The target is an SRPBCC family protein from Paenibacillus.

Target sequence: MNISISIDIAAPKEMVFESYIRDSYVMEWSEFVVEYKFKEEEDRECIKRGVTYTRAEEYLGRFVDIQSEIMEYEPNRRVTVKGACEDWEVWTNFQLEQHEPGVMRVTLTHTREVVALWDRISSLVTRWVLRKQLKQELTRLKAFVERRYQNSLKPPEVPEPVEQAESGED

Starting minibinder: EDISEDLEEALSLVKENLDSLSDKQKKQILRQAKAVKKEPAEDGDFKNLKEMIKFISKLQKAFSQ

In silico complex, binder last:
């Protein structure tokens, strides 16, 4: 089974890529991701091929731990993660390319082998829902990154004057 | 995207292999199909939602005696 979704994000490639790869950012925009658990905490700040972590997700009141490994890593261009849970393994490829000046195209590709009867039934039932979920997640990423980028263009806020507290009792 | 052919094939496979599916697998297929009820509706979603609801009903009938 192969699902591919594209979306256009009006932000610099570094900001798009960072927002996808950093667990602290992912937990801000993703509806489903709860936690990343790294075996070596140093890896949290030094993502590269071979890094492993557990990605905890919540969906419809159920928690799933996805054992994850970085299979390919090209900074600001692409990353491929092999995720494994219970009965199946999924490869997720995130790819950035410049679509237009100032606009990055993100393509997310979700690949799962369909081997047994169960895999075939499951993929036929879940394909549309999974495609919808992935599109919604990319839409959240887009909104998050574009907001971050626009905020980075603003001058620093001038502190507001502190208002005096009123005595509030009769 | 029209999912009616996918769901017809899935239902056929279930019916042809009913004795090979465990109770766990039957519950999991239903849970997977019911996941669509939790997703926000988008343009064009209503046809596929209707098809999935019909599919759930047919699965429940096939899994009961």
């Amino acid at each position: 089974m192969n699902i591919s979704i594209s979306i256009d994000i009006a932000a610099p490639k570094e900001m798009v890529f960072e927002s996808y790869i950093r667990d602290s950012y992912v937990m801000e925009w993703s509806e489903f991701v709860v936690e990343y658990k790294f075996k070596e905490e140093e890896d949290r700040e030094c993502i590269k091929r071979g890094v492993t972590y557990t990605r905890a997700e919540e969906y419809l009141g159920r928690f799933v731990d996805i054992q994850s490994e970085i299979m390919e890593y090209e900074p600001n261009r692409r990353v491929t993660v092999k995720g494994a849970c219970e009965d199946w393994e999924v490869w997720t490829n995130f790819q950035l390319e410049q679509h237009e000046p100032g606009v990055m195209r993100v393509t997310l590709t979700h690949t799962r082998e369909v081997v047994a009867l169960w895999d075939r039934i499951s993929s036929l039932v879940t394909r549309w829902v999974l495609r919808k979920q992935l599109k919604q997640e990319l839409t959240r990423l887009k909104a998050f990154v574009e907001r971050r980028y626009q905020n980075s263009l603003k001058p620093p806020e001038v502190p507001e004057p502190v208002e005096q507290a009123e005595s509030g009792e009769d | 995207e029209d999912i009616s052919e996918d769901l017809e094939e899935a239902l056929s496979l279930v019916k042809e292999n009913l004795d090979s599916l465990s109770d766990k697998q039957k519950k999991q297929i239903l849970r997977q199909a019911k996941a669509v009820k939790k997703e926000p509706a988008e343009d064009g979603d209503f046809k596929n939602l209707k098809e999935m609801i019909k599919f759930i009903s047919k699965l429940q009938k096939a899994f009961s005696q």

All structures and effects on binding were computed with a model, not measured.

## Variant 1: N48S

N48S ranked lower than the starting design. Asn48, in the binder's third helix, had rested against target Trp128, whereas the shorter serine made no lasting contact. Binder Leu49 also left Trp128, and Lys38 left target Leu60. Poorer cover of the large indole ring may explain the result.

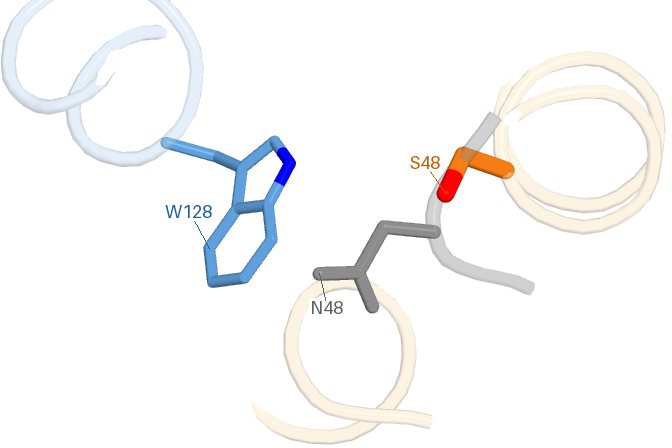
N48S beside target Trp128, with the old side chain gray, the new one orange and target residues blue. Each close-up shows one of several predicted models, with close polar atoms joined by dashes; the description keeps to bonds found in a majority of the models.

## Variant 2: Q28E/Q32L

Q28E/Q32L gave a predicted gain and became the baseline. In the second helix, Glu28 kept the glutamine's contact with target Trp118 and added a salt bridge to Arg62. Leu32 gave up a hydrogen bond to target Ser122 but packed against Leu60 as well as Thr126. Binder Arg31 also gained a hydrogen bond to the Leu60 backbone. Either swap, or both, could have helped.

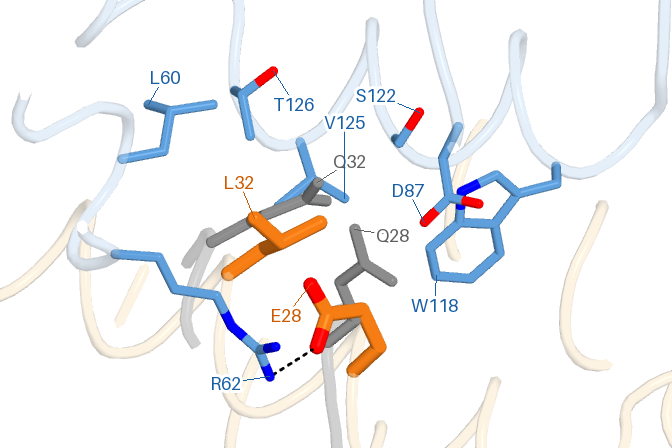
Q28E/Q32L with target Leu60, Arg62, Trp118, Ser122 and Thr126.

## Variant 3: E28L/D45G

E28L/D45G ranked far below the baseline, and the model could not place the binder reliably. The swaps removed two salt bridges, from Glu28 to target Arg62 and from the loop residue Asp45 to target Lys132. Glycine also left no side chain to meet Trp128. Their separate costs were unknown.

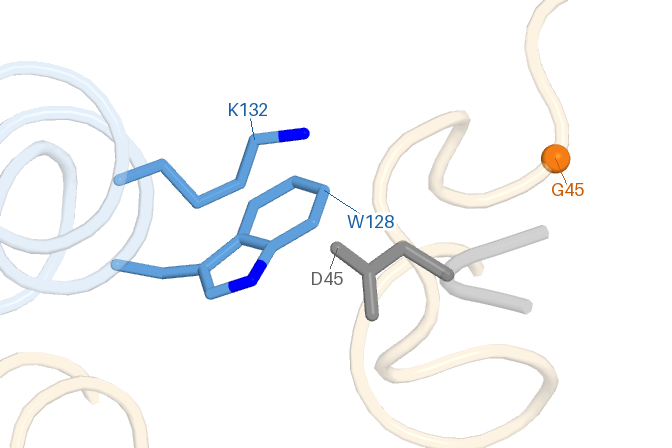
D45G near target Trp128 and Lys132, overlaid on the baseline pose.

## Variant 4: D6S/E9F

D6S/E9F brought a large predicted loss, with no dependable pose. In the first helix, Asp6 and Glu9 had paired with target Arg127 and Arg120, respectively, and both touched Leu124. Neither replacement carried a charge, so the two arginines probably lost their partners.

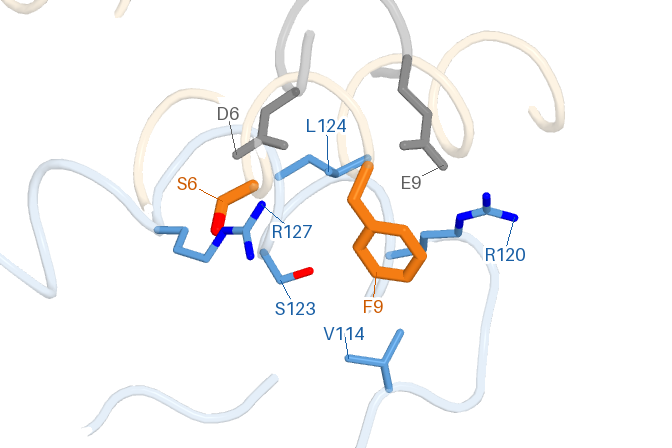
D6S/E9F near target Arg120, Leu124 and Arg127, overlaid on the baseline pose.

## Variant 5: L13F/E42D

With L13F/E42D, the design ranked much worse and its placement became uncertain. Leu13, in the first helix, had nestled against target Leu117, Arg120 and Ile121, while Glu42, in the second, only grazed Lys132 and Gln136. A ring too bulky for the leucine's site was a plausible cause, though it was not tested alone.

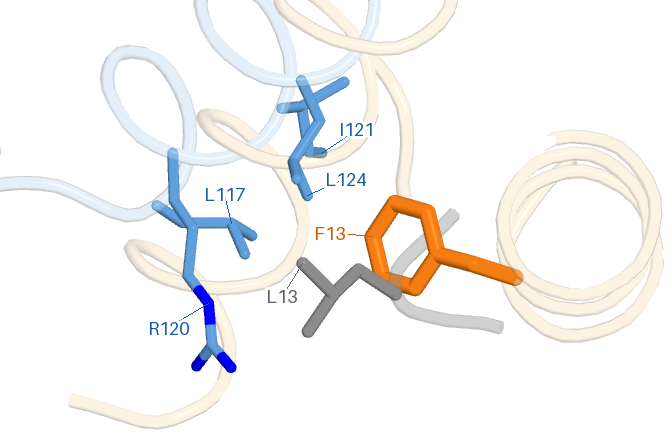
L13F among target Leu117, Arg120 and Ile121, overlaid on the baseline pose.

## Variant 6: E28V/R31Y/F55Y

E28V/R31Y/F55Y also ranked far lower, without a trustworthy pose. Valine could not reproduce Glu28's salt bridge to target Arg62, and tyrosine replaced the arginine that had bonded to the Leu60 backbone. In the third helix, F55Y added a polar hydroxyl to a ring that had packed on target Val125. Any of these could have contributed.

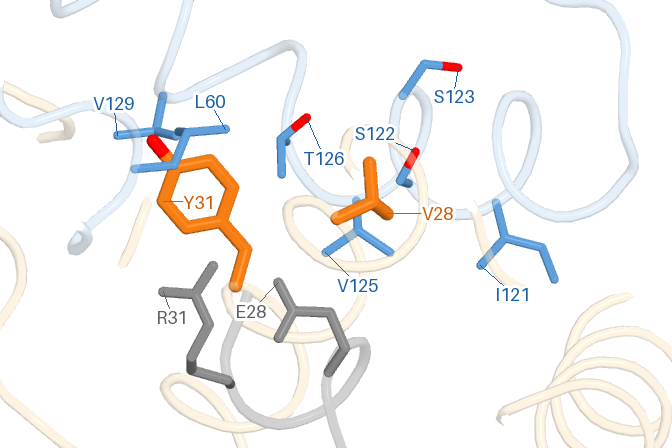
E28V/R31Y with target Leu60, Ser122 and Thr126, overlaid on the baseline pose.

## Variant 7: R31E/E42Q

R31E/E42Q was less likely to bind, by the model. Binder Arg31 had lain close to target Arg62, so reversing its charge might have seemed attractive. Yet Glu31 held no steady contact, the bond to the Leu60 backbone disappeared, and binder Glu28 and Glu9 lost their salt bridges. Gln42 remained as peripheral as Glu42, making position 31 the likelier cause.

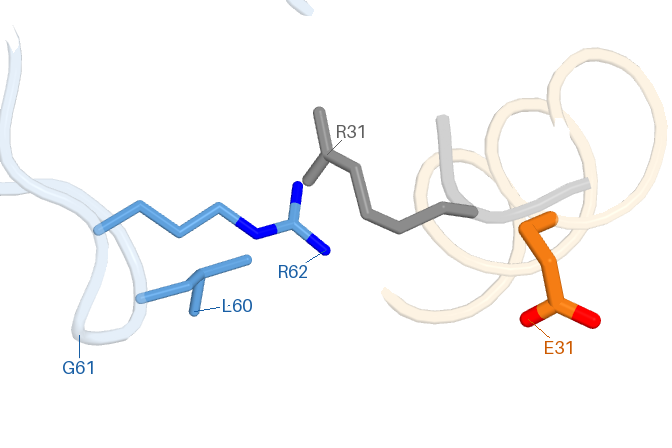
R31E beside target Leu60, Gly61 and Arg62.

## Variant 8: L32F

L32F ranked worse than the baseline. The phenylalanine kept target Thr126 and reached Trp118 and Ser122, but left Leu60. Binder Glu28 and Arg31 also lost their links to Arg62 and Leu60. The larger ring apparently made its new contacts at the expense of this neighboring patch.

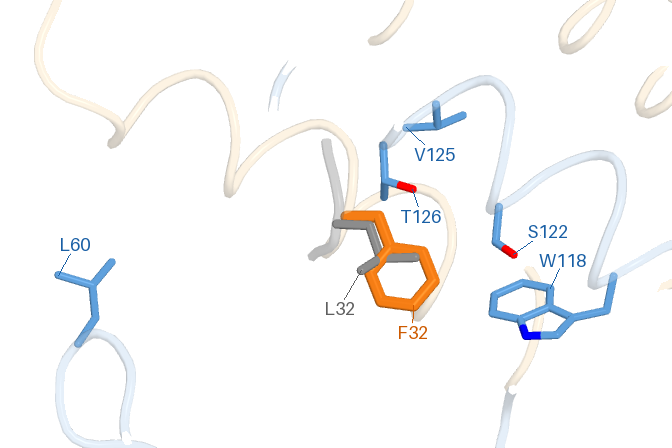
L32F among target Leu60, Trp118, Ser122 and Thr126.

## Variant 9: E39V/P40A/F46T

E39V/P40A/F46T ranked higher and was carried forward as the baseline. Late in the second helix, Val39 traded the glutamate's hydrogen bond to target Gln133 for packing across Trp128, Val129 and Lys132. Ala40 touched Trp128, whereas Pro40 had made a backbone hydrogen bond to Lys132. Position 46, in the third helix, had no stable target contact before or after. Added nonpolar packing around Trp128 may have helped, but no swap was isolated.

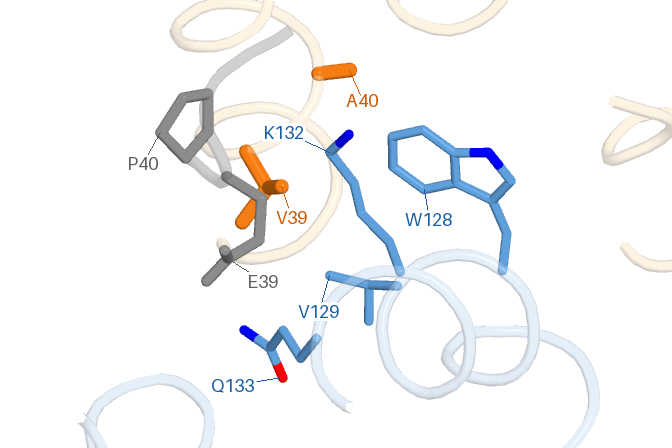
E39V/P40A with target Trp128, Val129, Lys132 and Gln133.

## Variant 10: E28D/L32Q

E28D/L32Q produced a predicted loss. Asp28 still touched target Trp118 but formed no salt bridge to Arg62. Gln32 recovered its original hydrogen bond to Ser122, while binder Arg31 lost its bond to target Leu60 and Ala35 lost contact with that residue. The recovered bond evidently did not offset the other changes.

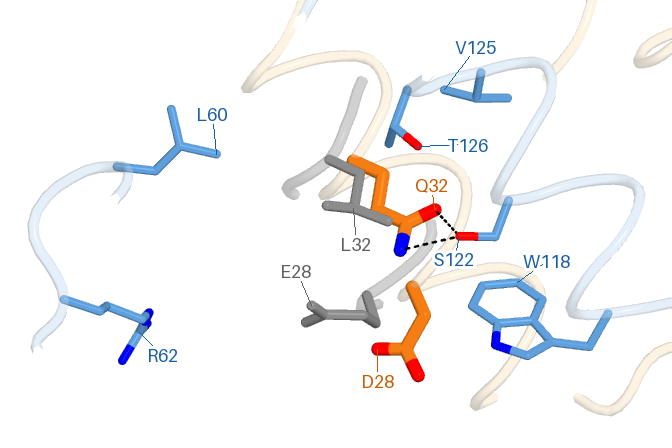
E28D/L32Q with target Leu60, Arg62, Trp118 and Ser122.

## Variant 11: E1L/R31Q

The model ranked E1L/R31Q lower. At the binder's N-terminus, Leu1 packed against target Arg131, which Glu1 had only brushed. Gln31, however, kept none of the arginine's contacts, and the salt bridge from binder Glu28 to target Arg62 vanished too. Those losses probably outweighed the terminal contact.

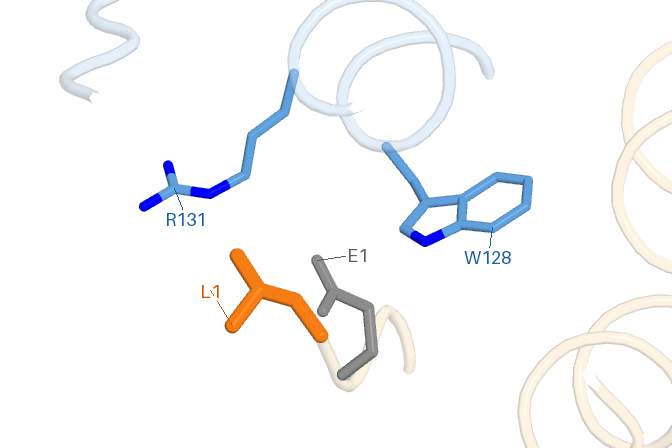
E1L near target Trp128 and Arg131.

## Variant 12: E28K

E28K ranked worse. Lys28 stayed against target Trp118 and exchanged the salt bridge with Arg62 for one with Asp87. Meanwhile, binder Arg31 let go of target Leu60 and Arg62, and Ala35 left Leu60. The choice of partner seemed to matter, perhaps because an acid at position 28 helped two arginines sit close together.

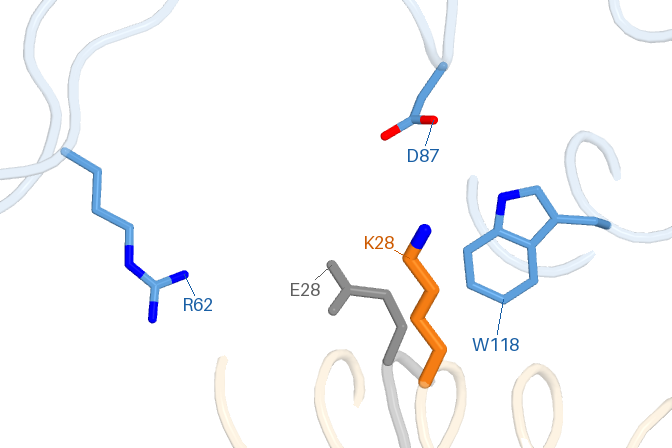
E28K with target Arg62, Asp87 and Trp118.

## Variant 13: E9M/L13T/R31Q

E9M/L13T/R31Q made binding less likely, by the model. Met9 preserved the contact with target Leu124, but the smaller Thr13 kept only Ile121, losing Leu117 and Arg120. Gln31 again disengaged, along with the bridge from binder Glu28 to target Arg62. Two patches were thus affected, and the loss could not be assigned to one.

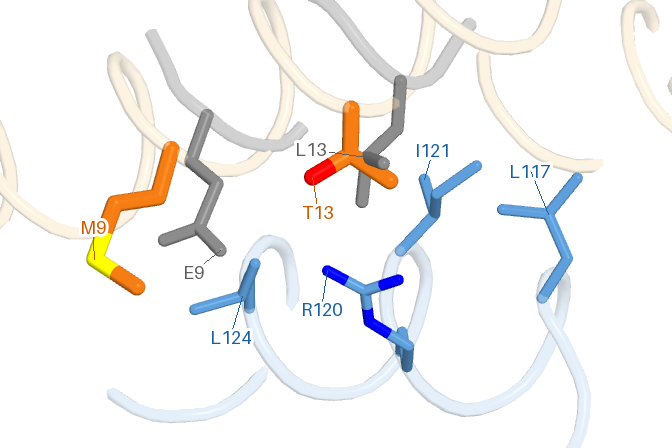
E9M/L13T with target Leu117, Arg120, Ile121 and Leu124.

## Variant 14: E28D

E28D alone ranked below the baseline. Aspartate retained the charge and the contact with target Trp118, but the Arg62 salt bridge was lost, as was binder Arg31's bond to Leu60. Being one methylene shorter than glutamate, it probably lacked the necessary reach.

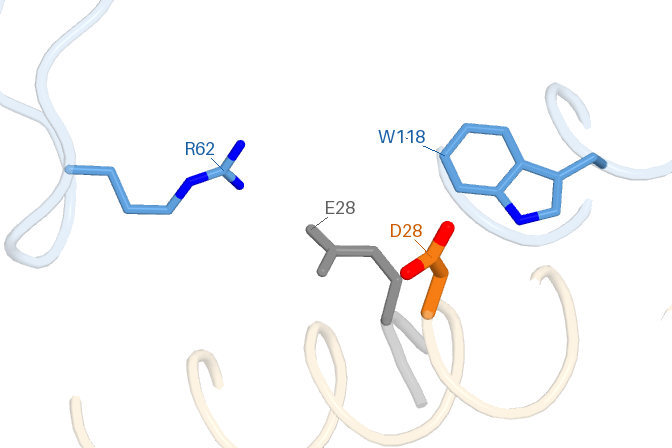
E28D between target Arg62 and Trp118.

## Variant 15: E1D

E1D left the ranking essentially unchanged, and the baseline was kept. Glu1 had lightly touched target Trp128 and Arg131, while Asp1 grazed only Trp128. Shortening an acid seemed to matter little at this loosely engaged terminus.

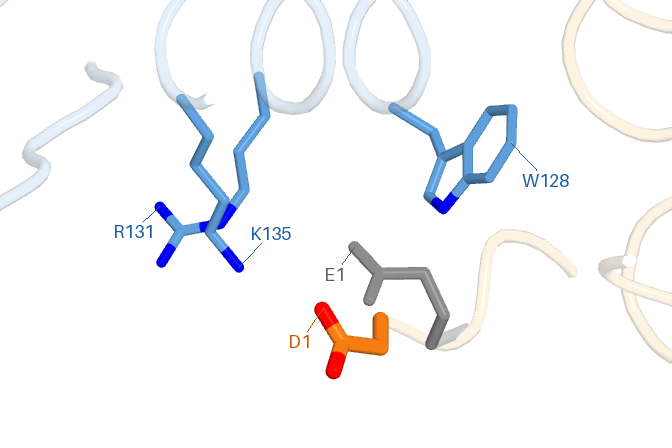
E1D near target Trp128, Arg131 and Lys135.

## Variant 16: A35I

A35I yielded a predicted gain and became the baseline. Both side chains, in the second helix, touched target Leu60, but isoleucine offered more nonpolar surface and may have fitted it more snugly. The contacts alone did not explain the gain, since none was added and some were lost, including binder Leu32's with target Trp118.

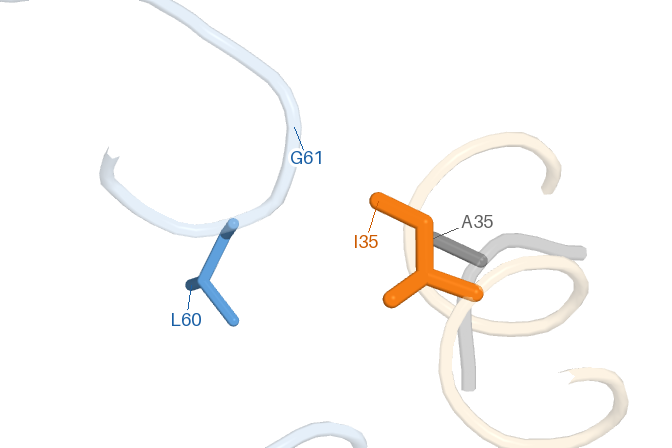
A35I beside target Leu60 and Gly61.

## Variant 17: R31F

R31F ranked far worse than the baseline. Phe31 still lay against target Arg62, but its ring could not donate a hydrogen bond to the Leu60 backbone. Binder Leu32 also left Leu60 and met Ser122. This single swap suggested that the arginine's hold on the loop was worth more than relief from the nearby like charge.

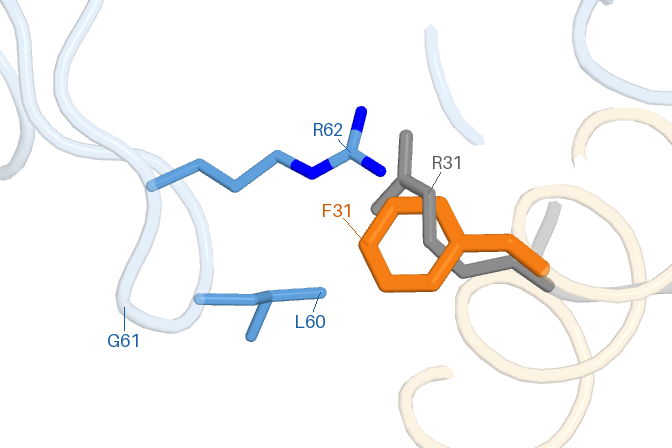
R31F beside target Leu60, Gly61 and Arg62.

## The resulting design

Variant 16 was the best overall. Carrying Q28E/Q32L/A35I/E39V/P40A/F46T, it ranked far above the start, with a confidently predicted interface.

Final sequence: EDISEDLEEALSLVKENLDSLSDKQKKEILRLAKIVKKVAAEDGDTKNLKEMIKFISKLQKAFSQ

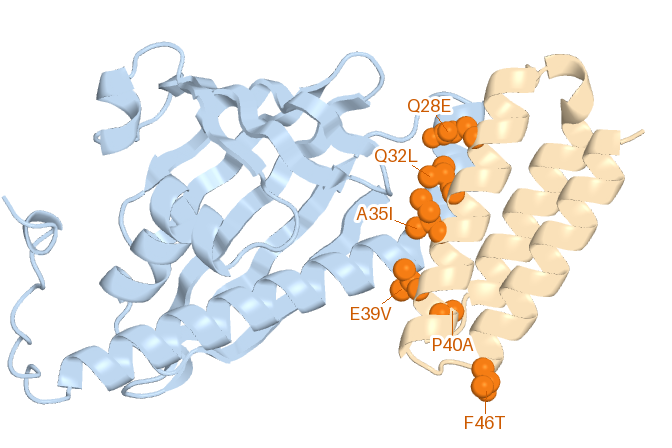
The final complex, with the target pale blue, the binder pale orange and side chains that differ from the start as orange spheres.

The predictions favored a binder that covered the target's helical surface from Leu117 to Lys132 while holding the Leu60 loop and adjacent Arg62. At that second patch, they favored binder Glu28 for its reach to Arg62, Arg31 for its bond to the Leu60 backbone, and aliphatic Leu32 and Ile35 against the Leu60 side chain.

Along the helical surface, the preferred design placed Leu13 against target Leu117 and Ile121, Phe55 against Val125, and compact nonpolar Val36, Val39 and Ala40 against Trp128. Acids at binder positions 6, 9 and 43 paired with target Arg127, Arg120 and Lys132. Support for these choices came mainly from contacts and combined swaps, so it was less direct.

The predictions argued against shortening or reversing the acid at position 28, replacing Arg31, putting phenylalanine at 32 or trimming Asn48 to serine. With less certainty, they also disfavored resizing Leu13 or removing the acids that faced the target's basic residues.